Changing a nanobody against a Donghicola protein

The target is an aminoglycoside phosphotransferase domain-containing protein from Donghicola, possibly a single domain of it.

Target sequence: MARRARQADADVTLNLAEAMAAFGLGDCAGAIPLGRRSWRVRSGSADWVLKLSETAQVAGLRNEARCLAALAEVECRFTESDRWAALLRPYIEGEALAAQPNAMESLSGCLARLHAQGFAFCDLTPANVIHSGGMCHLIDWEFCTPIGTKVEDMPLRPYSSGFTHPDLIWGRGLVRPEFDFFSLERAEVVPENRTHC

Starting nanobody, numbered sequentially along the chain: QVQLVESGGGLVQAGGSLRLSCAASGITSDNAAMGWYRQAPGKERELVAGIYLDTNKKYYADSVKGRFTISRDNAKNTVYLQMNSLKPEDTAVYYCAAIIAGDGQRRYWGQGTQVTVSS

The predicted pose of the binder on its target:
Amino acid sequence: MARRARQADADVTLNLAEAMAAFGLGDCAGAIPLGRRSWRVRSGSADWVLKLSETAQVAGLRNEARCLAALAEVECRFTESDRWAALLRPYIEGEALAAQPNAMESLSGCLARLHAQGFAFCDLTPANVIHSGGMCHLIDWEFCTPIGTKVEDMPLRPYSSGFTHPDLIWGRGLVRPEFDFFSLERAEVVPENRTHC
Amino acid sequence: QVQLVESGGGLVQAGGSLRLSCAASGITSDNAAMGWYRQAPGKERELVAGIYLDTNKKYYADSVKGRFTISRDNAKNTVYLQMNSLKPEDTAVYYCAAIIAGDGQRRYWGQGTQVTVSS
Repeated sequence: MARRARQADADVTLNLAEAMAAFGLGDCAGAIPLGRRSWRVRSGSADWVLKLSETAQVAGLRNEARCLAALAEVECRFTESDRWAALLRPYIEGEALAAQPNAMESLSGCLARLHAQGFAFCDLTPANVIHSGGMCHLIDWEFCTPIGTKVEDMPLRPYSSGFTHPDLIWGRGLVRPEFDFFSLERAEVVPENRTHC
Repeated sequence: QVQLVESGGGLVQAGGSLRLSCAASGITSDNAAMGWYRQAPGKERELVAGIYLDTNKKYYADSVKGRFTISRDNAKNTVYLQMNSLKPEDTAVYYCAAIIAGDGQRRYWGQGTQVTVSS
């Protein structure tokens, strides 16, 4: 366990350096960790989030890049090698809930637009929402899936305890907007504000 | 590493009862769910019952509601399926499954235990 964890950390550091070089970014020593596989990085006058995925989860990161570009209309860059894939997207500074009087209305609007485009987000949690400038920003799009897809055919399925619809967890039926409504109801009861990422 | 071991299957007459057990090892977080699937010959594997380890909330397929009960023993990290009023249609291999949040959404399976309900 400890030896494997140290080797995995060394591999992540090498892969991060390679991904930063592929994006034309500076030394990875300046990257600020945001999570296990994500970093805040600076390019020019703006901050970005670099997400790194290795072999088994590349499909999820590739799906996120596609969804950000096509559905969220977010500038992002995606690249991959034979060992890793990386996504670069804008860093979003979150705001306190008191400064976000229409946060739940904004989130409902985001979901309605997404559903009208024929997709369900499938992994709505407070951790996947950033409130900024009076607007909701959905992040971590790796499970976003066309409505009507058989749940059992999803290559990866989310499980966020207390938020994920039972049929999604257990692999039943078709992907549908009700998955996001189930999660939204749970988020409205105990909202948590993610202030960065 | 997650390991799931089922026991308690067997042959039983229609109307009878069986209790399946699934002993789990390697699950270190309550942020997980465990459940039972079954697969009859020539059919797809289907969910029978599930339980969320953090809340103890339970889920049942319509075909078994009122007849089957899922439960757990936290001290032993074991999940049970009490099957009452068994019908020939319940004949299948029963599989224990586990889902751990944040683990790439991997689904872990046991080896299965045969349940045969004779008329």

Every structure and binding outcome here is a computed prediction, with no laboratory measurement behind it.

1. The template, meaning the best design so far, is initially the starting nanobody. Its I99, in CDR3, rests against the target's Y159, I169 and W170. Should I99E be a priority when choosing binders to make? Prediction: No, binding falls. The variant cannot be placed reliably on the target. A charged glutamate probably fits poorly among these largely nonpolar side chains, where it would give up water for little in return.

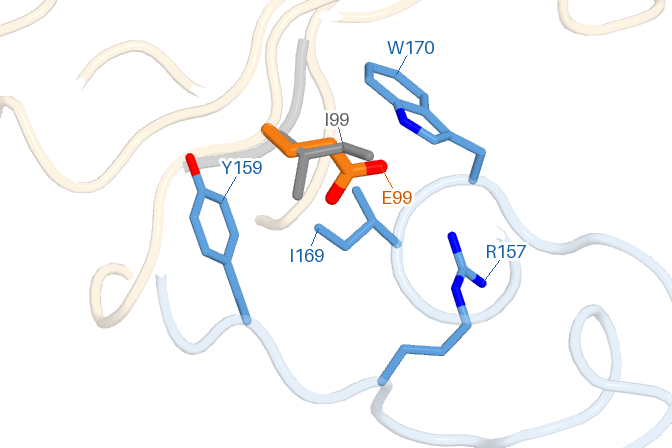
I99E near the target's R157, Y159, I169 and W170, with the old side chain gray, the new one orange and target residues blue. Throughout, dashed lines are the polar contacts of just the one model drawn; some don't hold up in repeat predictions, and the text doesn't count them.

2. The binder's I51, in CDR2, only grazes the target's W170. What would you anticipate from I51G? Prediction: A decline in binding. No dependable bound arrangement emerges. So faint a contact hardly explains this, but position 51 usually faces a nanobody's core, and glycine may leave the loop unsupported.

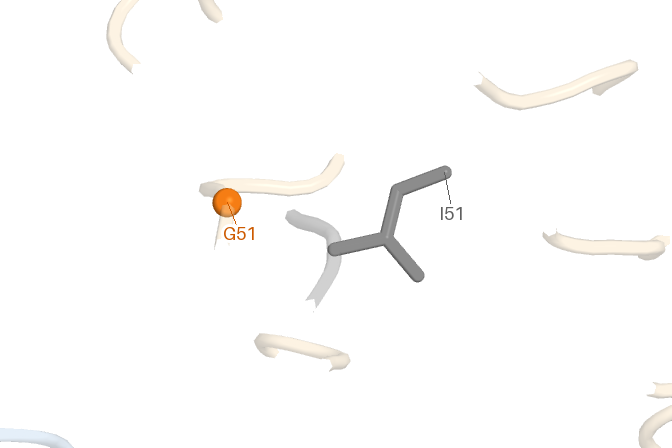
I51G, with no target residue near enough to be drawn.

3. G35, at the end of the binder's CDR1, makes marginal contact with the target's W170. Should G35Y be considered a downgrade from the template? Prediction: Yes, a downgrade in binding. The placement of the nanobody becomes uncertain. Glycine may leave room that W170 needs, and a tyrosine ring could crowd it out.

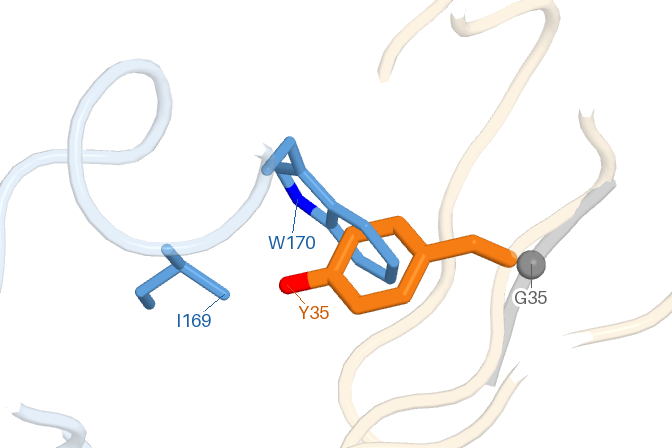
G35Y beside the target's I169 and W170.

4. The binder's M34, also in CDR1, just brushes the target's W170. What is the verdict on M34F? Prediction: Unfavourable, with weaker binding. No convincing complex forms. This position normally points into the nanobody, so a rigid ring replacing flexible methionine may distort the binding surface from beneath.

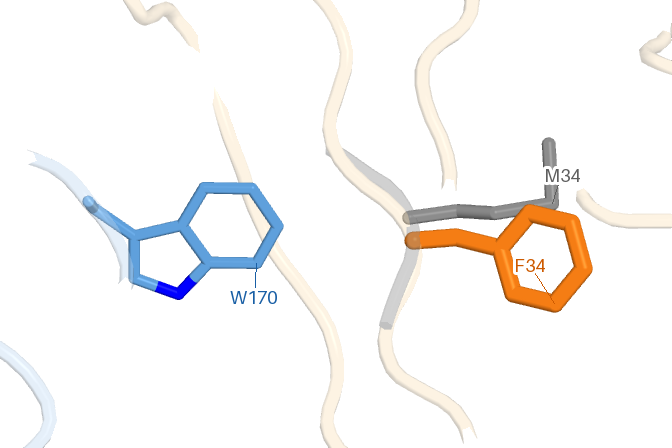
M34F with the target's W170.

5. Q105, in the binder's CDR3, lies along the target's loop residues R157, P158 and Y159, and hydrogen-bonds to the Y159 backbone. Which bin does Q105F belong in: stronger binder, weaker binder or no change? Prediction: Weaker binder. The model finds no trustworthy binding position. Phenylalanine lacks glutamine's hydrogen-bonding amide, which this stretch of target backbone seems to need as a partner.

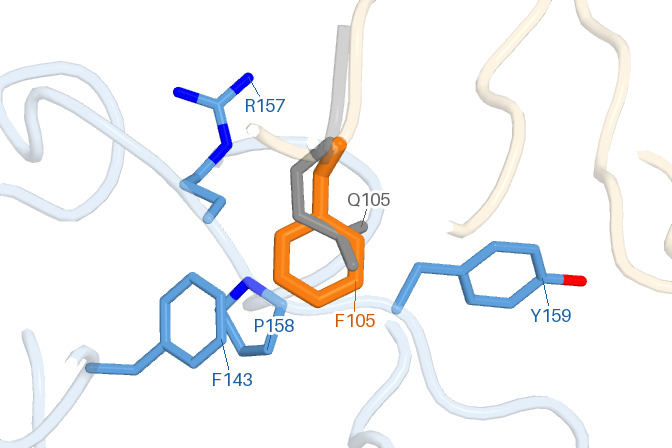
Q105F among the target's F143, R157, P158 and Y159.

6. The binder's Y52, in CDR2, presses against I169 and W170 on a target helix. If Y52M were the only difference from the template, would binding remain the same? Prediction: No, it would increase. M52 keeps the contact with I169. The binder's Y59 now meets W170, while its Y37 loses nonpolar contact there. A flexible, nonpolar chain may fit this helix more easily than a ring does. Y52M enters the template.

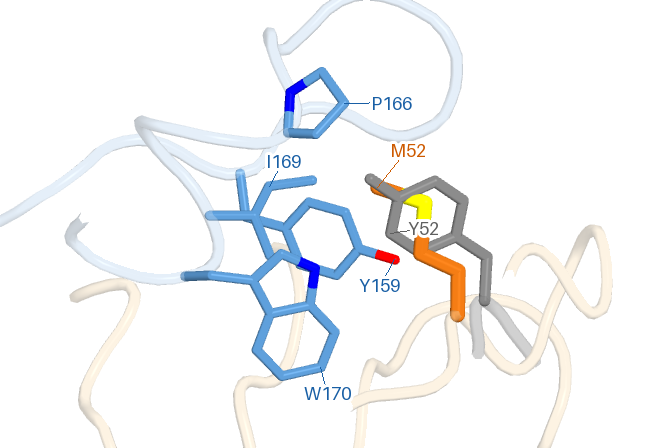
Y52M near the target's Y159, P166, I169 and W170.

7. R107, in the binder's CDR3, hydrogen-bonds to the backbone of the target's I169 and sits near its positively charged R157. Does R107L deserve priority? Prediction: Yes, binding rises greatly. L107 only skims R157, but the binder's Q105 gains hydrogen bonds to that arginine, including a link between their backbones. The binder's D103 also approaches the target's similarly charged E142. Relieving repulsion between the arginines probably lets the loops draw together, outweighing the lost hydrogen bond. R107L is carried forward.

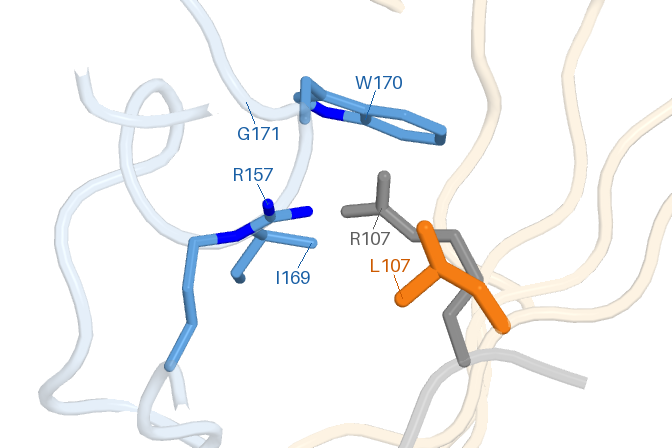
R107L near the target's R157, I169, W170 and G171.

8. The binder's D103, in CDR3, now lies close to the target's E142, and both are negative. If you tried D103P, what would you expect? Prediction: A steep decline in binding. P103 has no lasting contact with the target, and the nanobody docks differently. Proline removes the charge but also restricts the backbone, so it may force CDR3 out of a useful shape.

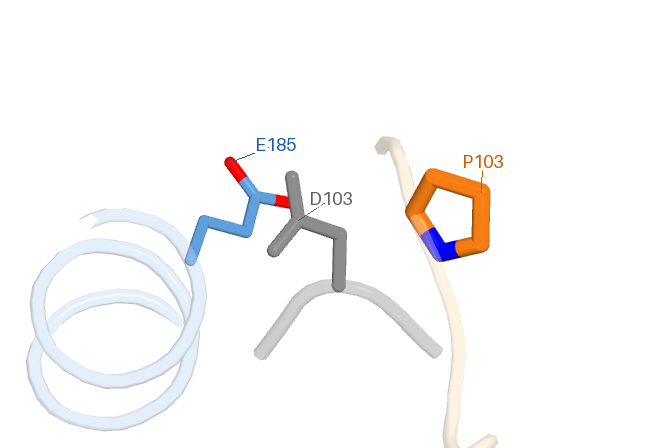
D103P with the target's E185.

9. G104, next along the binder's CDR3, lightly touches the target's F143, L156 and R157. Would G104Y be a downgrade? Prediction: No, an upgrade in binding. Y104 nestles against the target's Q57, F143 and L156. The binder's D103 is no longer close to E142, and its Q105 loses a contact with I169. The ring probably covers a largely nonpolar patch that glycine left open, and reduced repulsion may help too. G104Y joins the template.

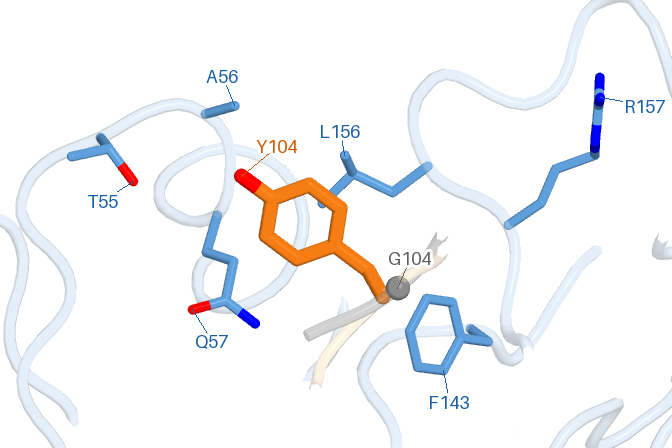
G104Y among the target's T55, A56, Q57, F143, L156 and R157.

10. The binder's A32, in CDR1, has only a faint contact with the target's Y159 in this template. What is the verdict on A32G? Prediction: Very unfavourable, with much weaker binding. The complex no longer has a reliable geometry. That contact alone hardly accounts for the loss, though glycine may make CDR1 too flexible.

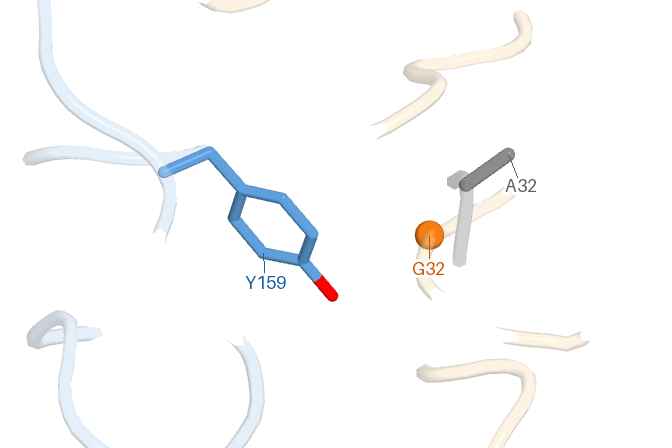
A32G beside the target's Y159.

11. T55, in the binder's CDR2, makes no consistent contact with the target. Where would you sort T55V: stronger, weaker or no change? Prediction: Essentially no change in binding. V55 also stays clear of the target. Elsewhere, the binder's A33 gains contact with Y159, while its M52 loses a contact the template makes with W170. Swapping similarly sized side chains away from the interface probably matters little. The template keeps T55.

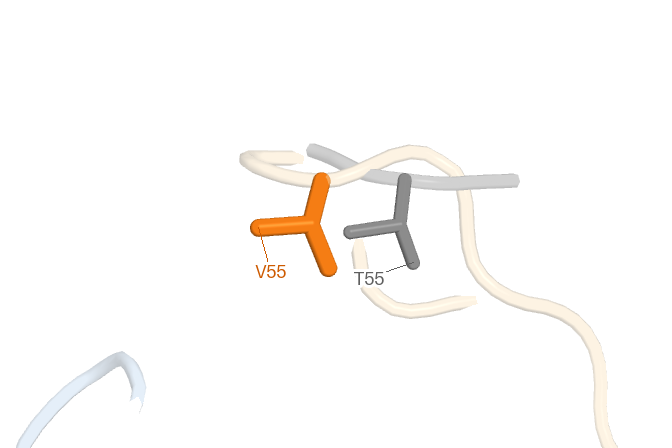
T55V, with no target residue within drawing range.

12. The binder's M34 still just brushes the target's W170. If M34F were the only difference from the present template, would binding stay the same? Prediction: No, it would decrease sharply. As in step 4, no credible bound arrangement appears. The changes adopted since then do not seem to make room for a ring beneath CDR1.

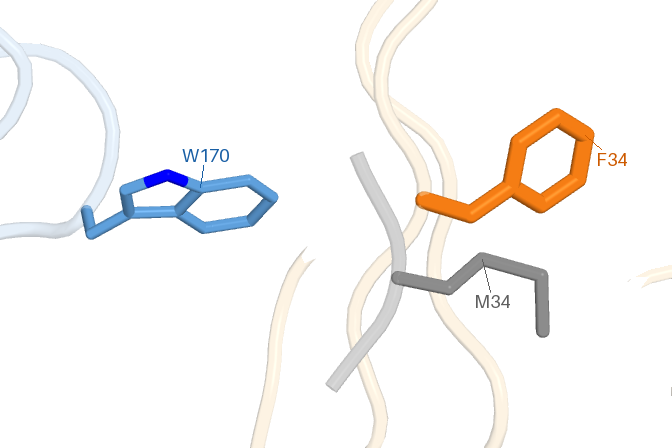
M34F in the updated template, with the target's W170.

13. N31, in the binder's CDR1, hydrogen-bonds to S161 in a target loop. Should N31D be high on the list to make? Prediction: No, binding falls a long way. D31 holds no regular contact with the target, and the nanobody shifts. Aspartate has nearly asparagine's shape, but its side chain cannot normally donate a hydrogen bond. It may also repel the binder's D54, which engages the same serine.

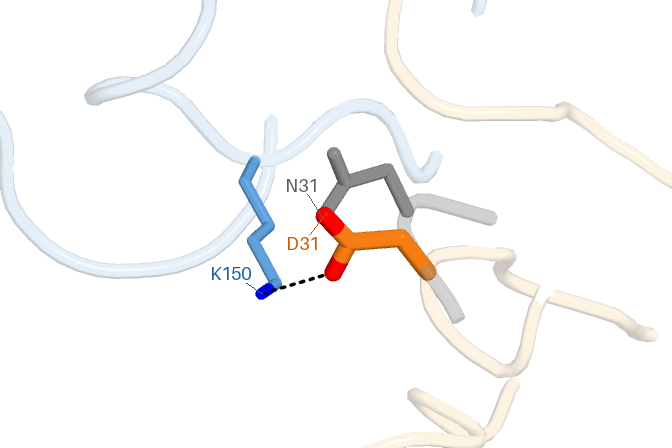
N31D with the target's K150.

14. The binder's A33, in CDR1, sits against the target's W170. What outcome would you anticipate for A33P? Prediction: A decline in binding. P33 touches both Y159 and W170, but the binder's N31 loses its hydrogen bond to S161. Proline probably bends the loop enough to cost more than the added contact repays.

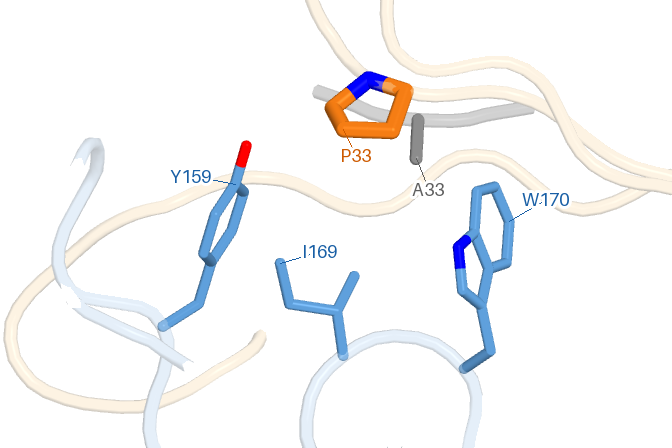
A33P near the target's Y159, I169 and W170.

15. A101, in the binder's CDR3, leans on the target's Y159. Does A101V count as a downgrade? Prediction: Yes, a large downgrade in binding. The nanobody finds no well-defined position on the target. Both residues are nonpolar, so the likely problem is shape, with branched valine too bulky for the space beside Y159.

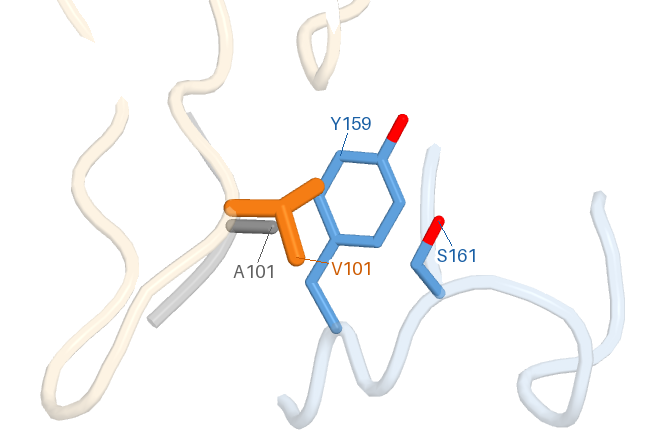
A101V beside the target's Y159 and S161.

16. The binder's D54, in CDR2, forms a hydrogen bond with the target's S161. What is the verdict on D54E? Prediction: Neutral, with binding about unchanged. E54 keeps that bond. The serine hydroxyl seems able to reach a carboxylate on either length of side chain. D54 stays in the template.

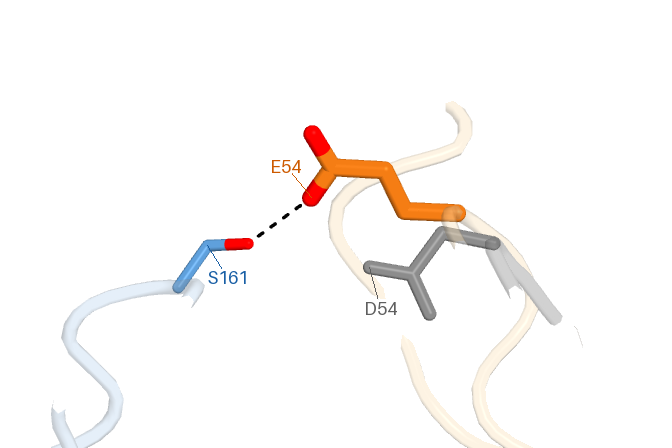
D54E with the target's S161.

17. Y59, in the binder's CDR2, lies against P166 and W170 on the target helix. Is Y59A a stronger binder, a weaker binder or no change? Prediction: A much weaker binder. A59 scarcely reaches the target's W170 and R172. The binder's M52 loses contact with W170, its A33 gains contact with Y159, and its K57 comes near the target's likewise positive R186. Losing the ring's broad cover of the helix is probably the main cost.

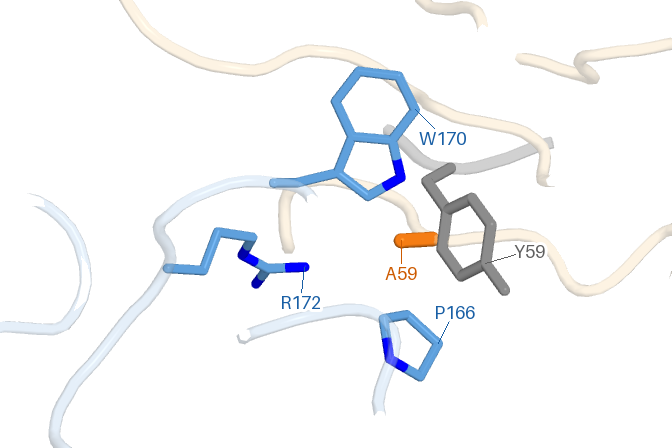
Y59A near the target's P166, W170 and R172.

18. The binder's I99 still rests against the target's Y159, I169 and W170. With I99G as the only difference, would binding hold steady? Prediction: No, it would drop greatly. The variant has no dependable placement. Glycine probably leaves a hollow in the middle of the interface. Together with step 1, this suggests that the position needs a side chain that is both substantial and nonpolar.

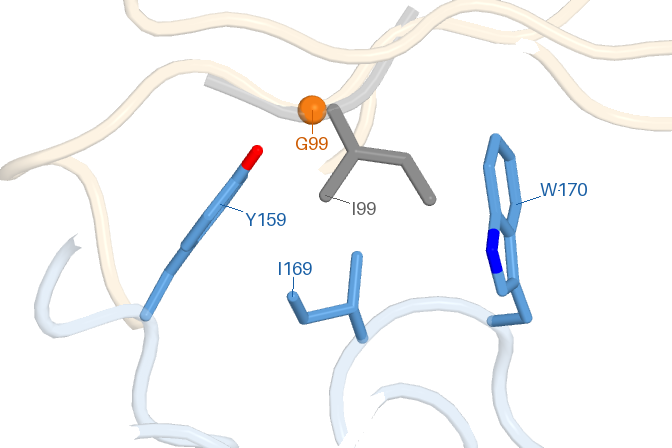
I99G among the target's Y159, I169 and W170.

The best design carries Y52M, G104Y and R107L. It is predicted to bind far better than the starting nanobody, and its interface is modelled with confidence.

Final sequence: QVQLVESGGGLVQAGGSLRLSCAASGITSDNAAMGWYRQAPGKERELVAGIMLDTNKKYYADSVKGRFTISRDNAKNTVYLQMNSLKPEDTAVYYCAAIIAGDYQRLYWGQGTQVTVSS

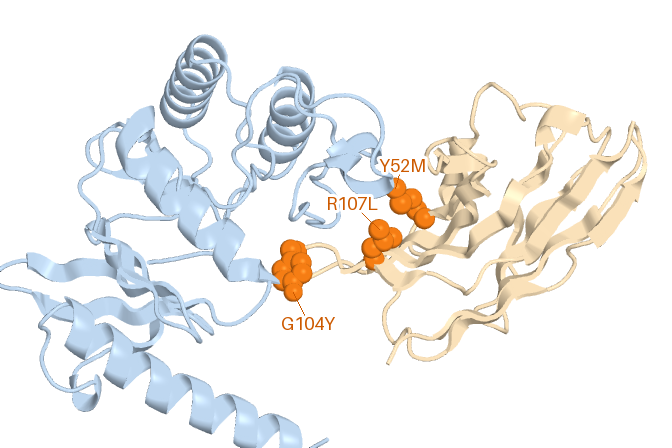
The whole final complex, with the target pale blue, the binder pale orange and side chains that differ from the start as orange spheres.

The predictions favor a binder that closely covers the target's Y159, P166, I169 and W170. That calls for nonpolar bulk at binder position 99, a large side chain such as tyrosine at 59, and methionine in preference to tyrosine at 52. The framework's Y37 and L47 also contact W170, although neither is varied here. Around this centre, the small residues fare better than their tested replacements: alanine at 33 and 101, and glycine at 35.

Along the target's R157 loop, the predictions favor hydrogen-bonding glutamine at binder position 105 and uncharged leucine at 107, with tyrosine at 104 reaching the target's Q57, F143 and L156. The target's S161 is best served by asparagine at binder position 31, and accepts either aspartate or glutamate at 54.

For predicted binding, the things to avoid are positive charge facing the target's R157, negative charge at binder positions 31 and 99, phenylalanine at 34 or 105, proline at 33 or 103, and glycine at 32, 51 or 99. Some of these positions hardly touch the target, and probably matter because they hold the binding loops in shape.